A nanobody against the Pseudomonas glycine cleavage system transcriptional repressor

Our starting design is a 118-residue nanobody, modelled against the glycine cleavage system transcriptional repressor of Pseudomonas, or possibly one domain of it.

The target sequence is: MVRSATLESRPEALPYVAYVSSAYRPDIINELCQFFIDHNVELENLICDTYQAPQTGGTMLNATFTVTLPAGTQISWLRDQFLDFADALNLDALIEPWRPQAPM

The starting nanobody is: QVQLVEYGGGSVQAGGYLRLSCVASGSISSILLMGWYRQAPGKERELVASIFISGYTDYADSVKGRFTISRDNAKNTVYLQMNSLKPEDTAVYYCAAPDKRTLEYDYWGQGTQVTVSS

The two are predicted to dock like this:
């Protein structure tokens, strides 16, 4: 058998935005960052905000992660992993492709 | 899961204004993305405006500069301020939210009629 040498092409990395909301507790951001580390997702930016929500009885956290997924990532699989992780932690979460119109 | 209820529809003259609100409720306390759609008689539903929990917004070209979407996270409520209304804005307006796994808009309110007479 003759081995066919194929030059490896490097697919372009894909930018995404993850939105997370939950009742505040101090370890949420570290847990989310660890998820991204474990999946080789590079964190580009993080914006956090808090507000008081009468329906929940306390402080809510909103976090917006701008991330870069590894080239070749199956986004449907990674989204399911992320959402399962968020569900296990009682977080509301959404992840979608980065929008070109979003401010930097 | 998610329940959406629209308020604020009605009849106005061309050039007038209306403010719609969409109150969300359910087993999850936060709605991360919400959109306003409209459907005129004989036409398909079209996206009018959307807003993320972060405050980022998007608008259809036909309403840019006239409509403003906003949200109050503490009330889990999204508003649509509709200014400089035209007869072609006449439609049933729906608020909608996507399923987090498919990202398709699967949760809809019952709609509120907006009528703009010339």
């Amino acid at each position: 058998m003759v081995r066919s040498a194929t030059l490896e092409s490097r697919p372009e990395a894909l930018p995404y935005v993850a939105y997370v909301s939950s009742a505040y507790r101090p370890d949420i951001i570290n847990e989310l960052c660890q998820f991204f580390i474990d999946h080789n997702v590079e964190l580009e930016n993080l914006i956090c905000d808090t507000y008081q929500a009468p329906q929940t009885g306390g402080t809510m956290l909103n976090a917006t992660f701008t991330v870069t997924l590894p080239a070749g990532t199956q986004i449907s699989w990674l989204r399911d992993q992320f959402l399962d992780f968020a569900d296990a932690l009682n977080l509301d979460a959404l992840i979608e492709p980065w929008r070109p119109q979003a401010p930097m | 899961q998610v329940q959406l209820v629209e308020y604020g529809g009605g009849s106005v003259q061309a050039g007038g204004y209306l403010r719609l609100s969409c109150v969300a409720s359910g087993s999850i306390s936060s709605i991360l993305l919400m959109g306003w759609y409209r459907q005129a008689p004989g036409k398909e539903r079209e996206l009018v405006a959307s807003i993320f929990i972060s405050g980022y917004t998007d608008y259809a070209d036909s309403v840019k500069g006239r409509f403003t979407i906003s949200r109050d996270n503490a009330k889990n409520t999204v508003y649509l301020q509709m200014n400089s209304l035209k007869p072609e804005d006449t439609a049933v307006y729906y608020c909608a939210a996507p399923d987090k796994r498919t990202l398709e808009y699967d949760y809809w309110g019952q709609g509120t009629q907006v009528t703009v007479s010339s």

Numbering runs sequentially along each chain and follows no antibody scheme. All structures and binding effects here are predicted by computer, and none has been measured.

The nanobody's CDR1 lies on the target's strands, with S30 hydrogen bonding to target S21 and D92, and L32 and L33 against target L94. From CDR2, F52, I53 and S54 gather around target Y19. CDR3 reaches a helix, where the binder's K100 and R101 meet target aspartates. Each variant is compared with the working design, the best so far.

We begin in CDR2 with Y56D, and predicted affinity is higher. The tyrosine rested on target P103, whereas the aspartate only grazes target Y19, and binder F52 loses touch with target R99. These contacts do not explain the gain. Y56D enters the working design.

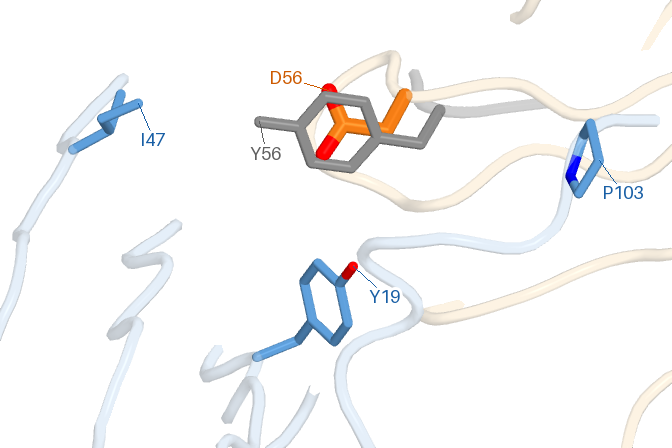
Y56D near target Y19 and P103, with the old side chain gray, the new one orange and target residues blue. The close-ups each come from a single predicted structure, whose polar contacts are dashed; only those that persist from model to model count as bonds in the text.

With I53L, also in CDR2, predicted affinity is much lower. Isoleucine touches target Y19, Y51 and N62, but leucine keeps only N62. The two are the same size and branch differently, so shape seems to matter in these surroundings.

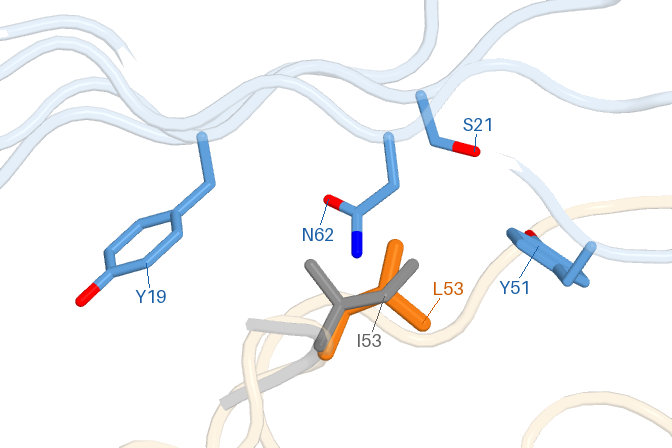
I53L with target Y19, Y51 and N62.

L33S/I53T is predicted to be deleterious. Both new hydroxyls hydrogen bond to target E96, but the pose shifts. Position 33 leaves target L94, binder L32 leaves target D92 and A93, and binder S30 loses its bond to target S21. The new polar contacts apparently cannot repay this disturbance of CDR1.

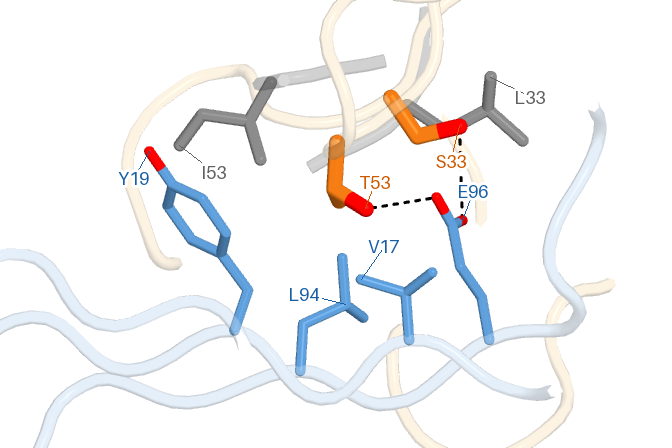
L33S/I53T with target Y19, L94 and E96, the old binder laid onto the new pose.

In CDR3, the predicted effect of R101L is strongly negative. The arginine forms salt bridges with target D80, D84 and D87 while leaning on L83. Leucine offers this acidic patch no charge, which probably explains why the model finds no reliable binding arrangement.

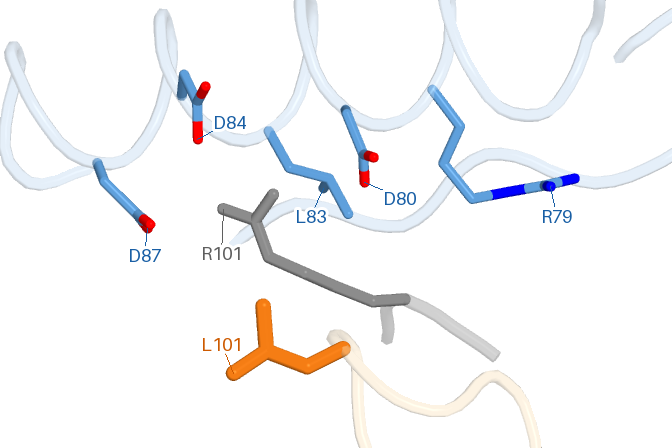
R101L with target D80, L83, D84 and D87, laid onto the earlier design's pose.

L33F/S54R/Y59M is predicted to be highly deleterious. Originally, L33 touches target L94, S54 touches target Y19, and Y59 in CDR2 brushes target M104. The variant cannot be placed with confidence. Larger side chains at 33 and 54 may crowd the strands, but we cannot assign blame.

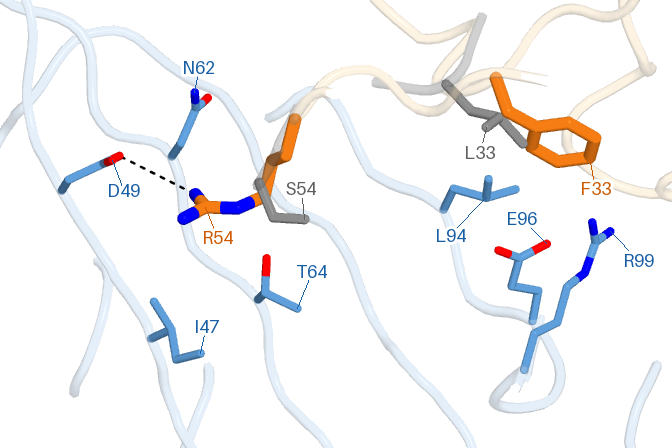
L33F and S54R with target N62, T64, L94 and E96.

For L33S/P98L, predicted affinity is far lower, and the pose is again uncertain. Serine removes the hydrophobic side chain that met target L94. The binder's P98 has no stable target contact, though a proline may help to shape CDR3.

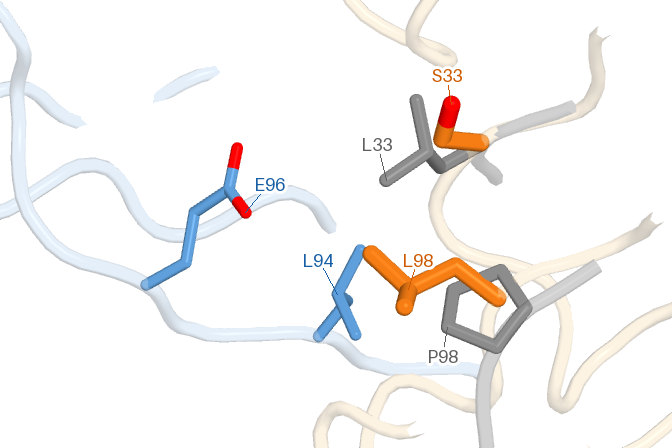
L33S/P98L with target L94 and E96, laid onto the earlier design's pose.

The predicted effect of S29H/F52Y is positive. In CDR1, histidine replaces serine's hydrogen bond to target D92 with a backbone one and rests against N90 and D92. Tyrosine keeps its ring on target Y19, reaches L94, and adds hydrogen bonds to E96 and R99, as its hydroxyl allows. Either substitution could be responsible, and both are carried forward.

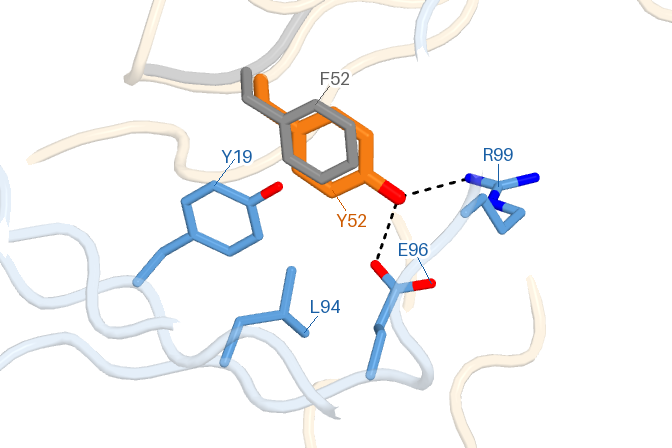
F52Y with target Y19, L94, E96 and R99.

H29Q/K100R/R101K gives lower predicted affinity. Glutamine gains hydrogen bonds to the target backbone at A23 and N90, and R100 preserves the salt bridge to target D87. But K101 keeps only target L83 and loses its salt bridges. This suggests that arginine's broad guanidinium group matters there, beyond its charge.

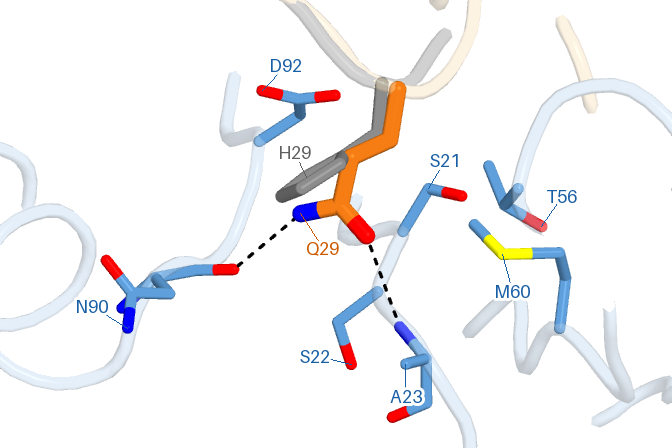
H29Q with target A23, M60, N90 and D92.

With S30N/L32H/Y52K, the predicted effect is very negative. Asparagine loses serine's hydrogen bonds to target S21, Y51 and D92. Histidine keeps leucine's neighbours and bonds to the backbone of target D92. Lysine pairs with target E96 but abandons Y19, L94 and R99, and binder L33 also leaves L94. The lost packing and bonds probably outweigh the additions.

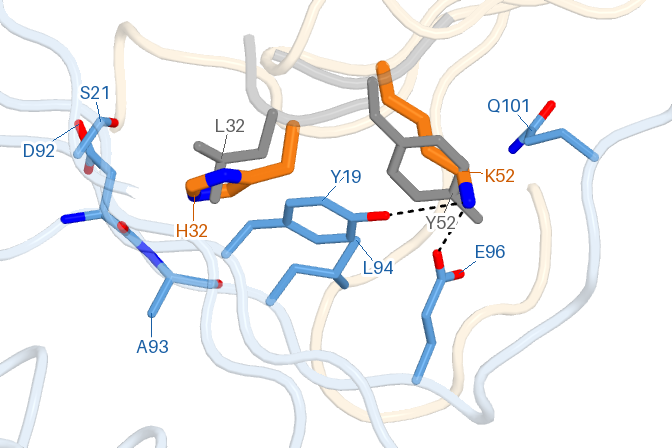
L32H and Y52K with target Y19, D92, L94 and E96.

Predicted affinity is much lower for I28S/K100A/R101E, which has no dependable pose. I28 in CDR1 only skimmed target D92. The likelier cause is in CDR3, where alanine removes a positive charge and glutamate brings a negative one toward the target's aspartates.

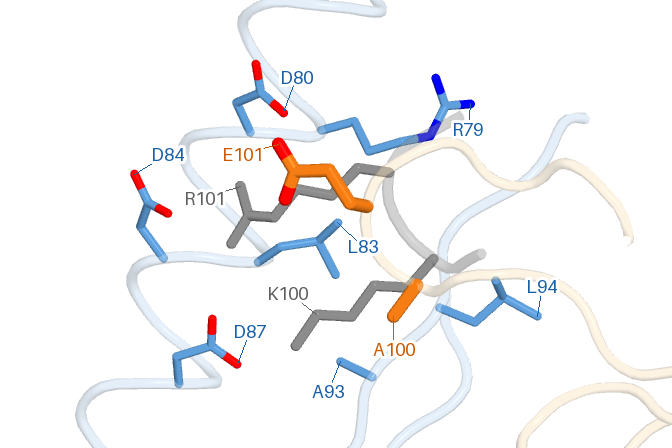
K100A and R101E with target D80, D84 and D87, laid onto the earlier design's pose.

Y52V/K100Y/L103W is predicted to be strongly deleterious. Valine retains only target Y19. Y100 gives up target L83 and the D87 salt bridge for L94, while tryptophan at CDR3 position 103 trades target R79 for L94 and keeps E96. A looser hold on the helix may contribute.

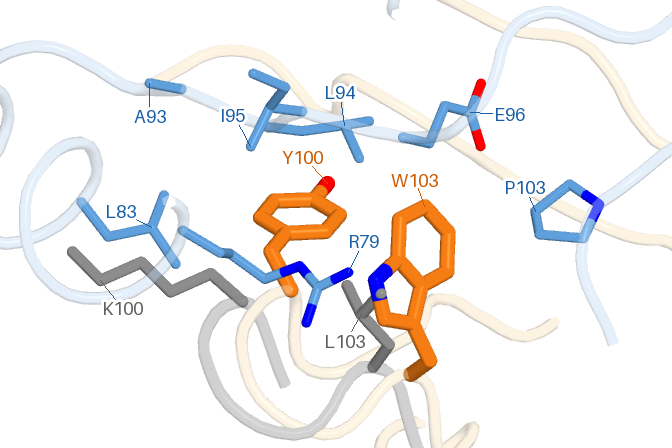
K100Y and L103W with target R79, L83, L94 and E96.

K100L on its own lowers predicted affinity. Leucine leaves target L83 and D87 for D92 and L94, while binder L33 loses L94 and binder S30 its backbone bond to D92. The lysine appears useful both for its salt bridge and for staying clear of CDR1's site.

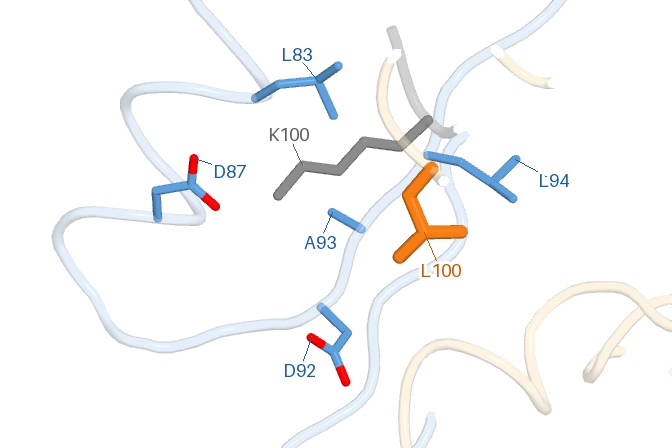
K100L with target L83, D87, D92 and L94.

The predicted effect of H29S/I53T is negative. Serine hydrogen bonds to target D92 but lacks histidine's contact with N90, and binder S30 loses its backbone bond to D92. Threonine, smaller and more polar than isoleucine, hardly reaches target Y19 and N62. Reduced packing at either site could account for this.

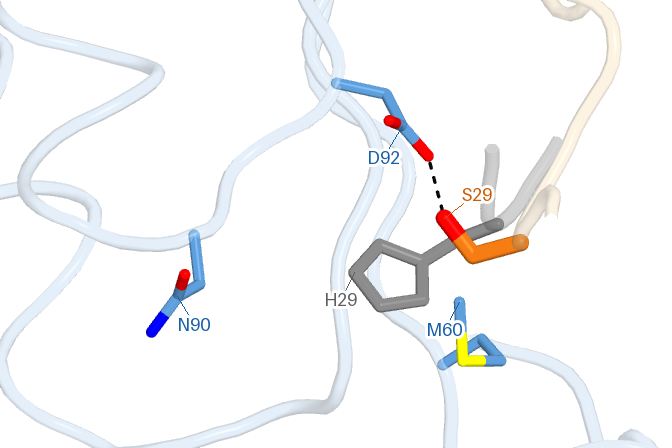
H29S with target M60, N90 and D92.

Y52V/D56L is predicted to be about neutral. Valine keeps target Y19 but loses L94 and the bonds to E96 and R99. Leucine extends the aspartate's contact with target Q101 to R99 and A102. Perhaps one offsets the other, or the tyrosine's bonds add little. The working design stays as it is.

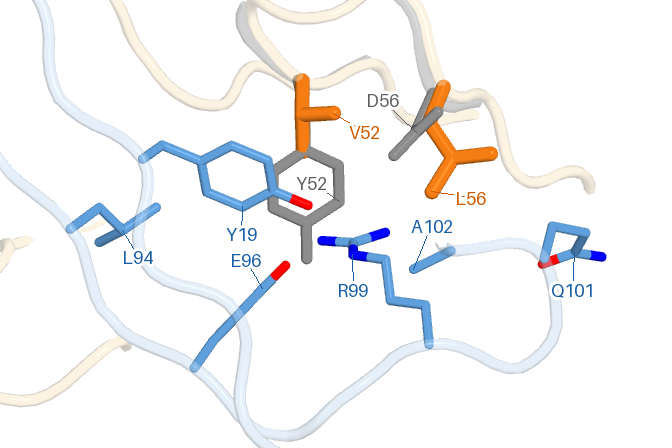
Y52V/D56L with target Y19, E96, R99, Q101 and A102.

For L33I, predicted affinity is lower. Both leucine and isoleucine sit against target L94, so the contacts leave this difference unexplained.

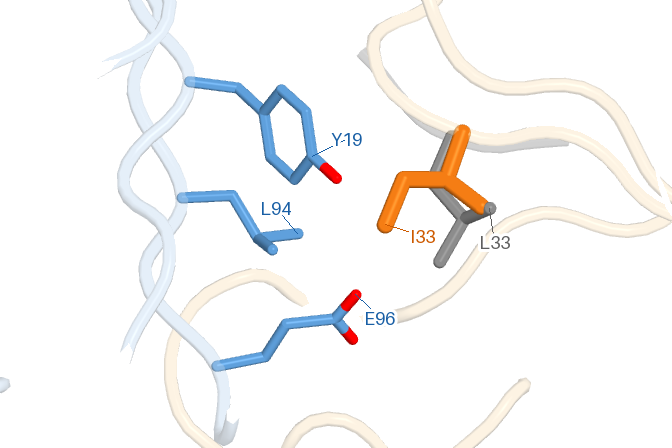
L33I with target Y19, L94 and E96.

D56P/R101F has a strongly negative predicted effect and no trustworthy pose. Proline replaces a residue touching target Q101 and may constrain CDR2. Phenylalanine cannot form salt bridges with the target's aspartates, and the result fits the other replacements of binder R101.

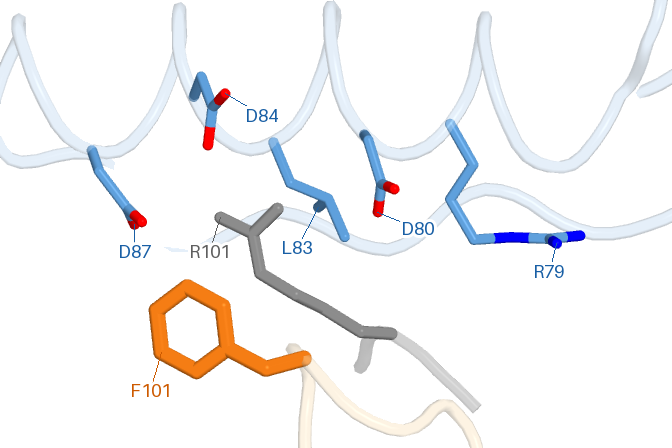
R101F with target D80, L83, D84 and D87, laid onto the earlier design's pose.

L33I/M34V/I53L is predicted to be beneficial. I33 now reaches target Y19 as well as L94, and L53 adds target V20 to Y19 and N62. Binder L32 also gains Y19, while binder S54 moves from Y19 to T64 and binder Y52 lets go of E96. Position 34 in CDR1 has no lasting target contact as either residue.

L33I and I53L each lowered predicted affinity alone, the latter in an earlier design. Here they seem to fit together around target Y19, perhaps helped by V34 adjusting the loop, though no variant isolates that role. All three are carried forward.

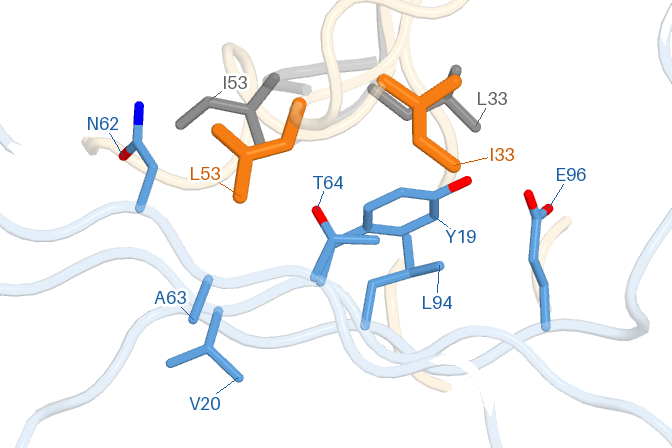
L33I and I53L with target Y19, V20, N62 and L94.

With L53G/K100P/L103Y, predicted affinity is far lower and the binder has no clear placement. Glycine removes the side chain that met target Y19, V20 and N62. Proline removes the charge paired with target D87, and tyrosine adds bulk where leucine met target R79, L94 and E96. Any of these could contribute.

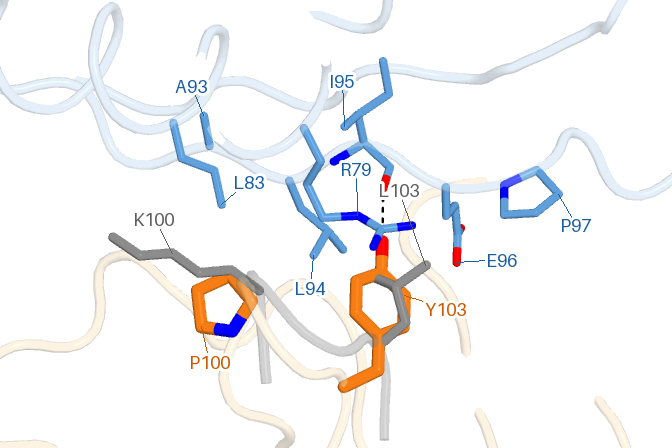
K100P and L103Y with target R79, L83, L94 and E96.

I33V/S54H/L103W is predicted to be deleterious. Valine keeps target Y19 and L94. Histidine, where serine only touched target T64, hydrogen bonds to D49 and T64. Tryptophan leaves target L94, spreads over Y16, I95 and P97, and bonds to the I95 backbone. Binder L53 loses target V20, but the contacts mostly grow and do not readily explain the result.

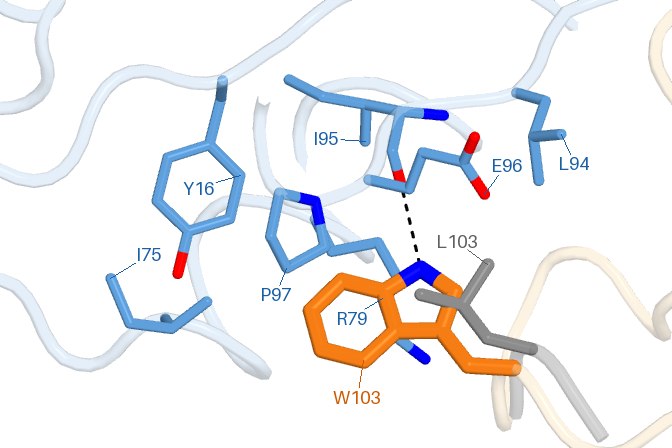
L103W with target Y16, R79, I95, E96 and P97.

The best design overall therefore carries S29H/L33I/M34V/F52Y/I53L/Y56D. Its predicted affinity is much higher than that of the starting design, and its interface is modelled with confidence.

Its sequence is: QVQLVEYGGGSVQAGGYLRLSCVASGSIHSILIVGWYRQAPGKERELVASIYLSGDTDYADSVKGRFTISRDNAKNTVYLQMNSLKPEDTAVYYCAAPDKRTLEYDYWGQGTQVTVSS

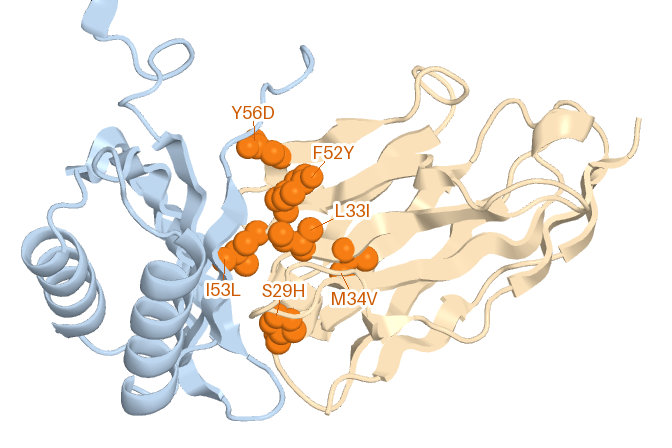
The final complex, with the target pale blue, the binder pale orange and side chains that differ from the start as orange spheres.

So what does this target want? On its helix, the predictions favor arginine at binder position 101, facing D80, D84 and D87, and a positive side chain at 100, facing D87. On its strands, they favor aliphatic side chains at binder positions 32, 33 and 53, fitted as a group around Y19 and L94, with leucine at 103 beside target R79, L94 and E96.

At the edges of the final model, binder H29 bonds through its backbone to target D92, binder Y52 and D58 engage target R99, and binder D56 bonds to target Q101. Positions 52 and 56 appear to allow some trade between them.

The predictions argue against removing CDR3's positive charges, even swapping R101 for lysine, and against combinations with polar residues at 33 or 53 or large aromatics at 103. Extra contacts do not assure higher predicted affinity, and a substitution is best judged together with its neighbours.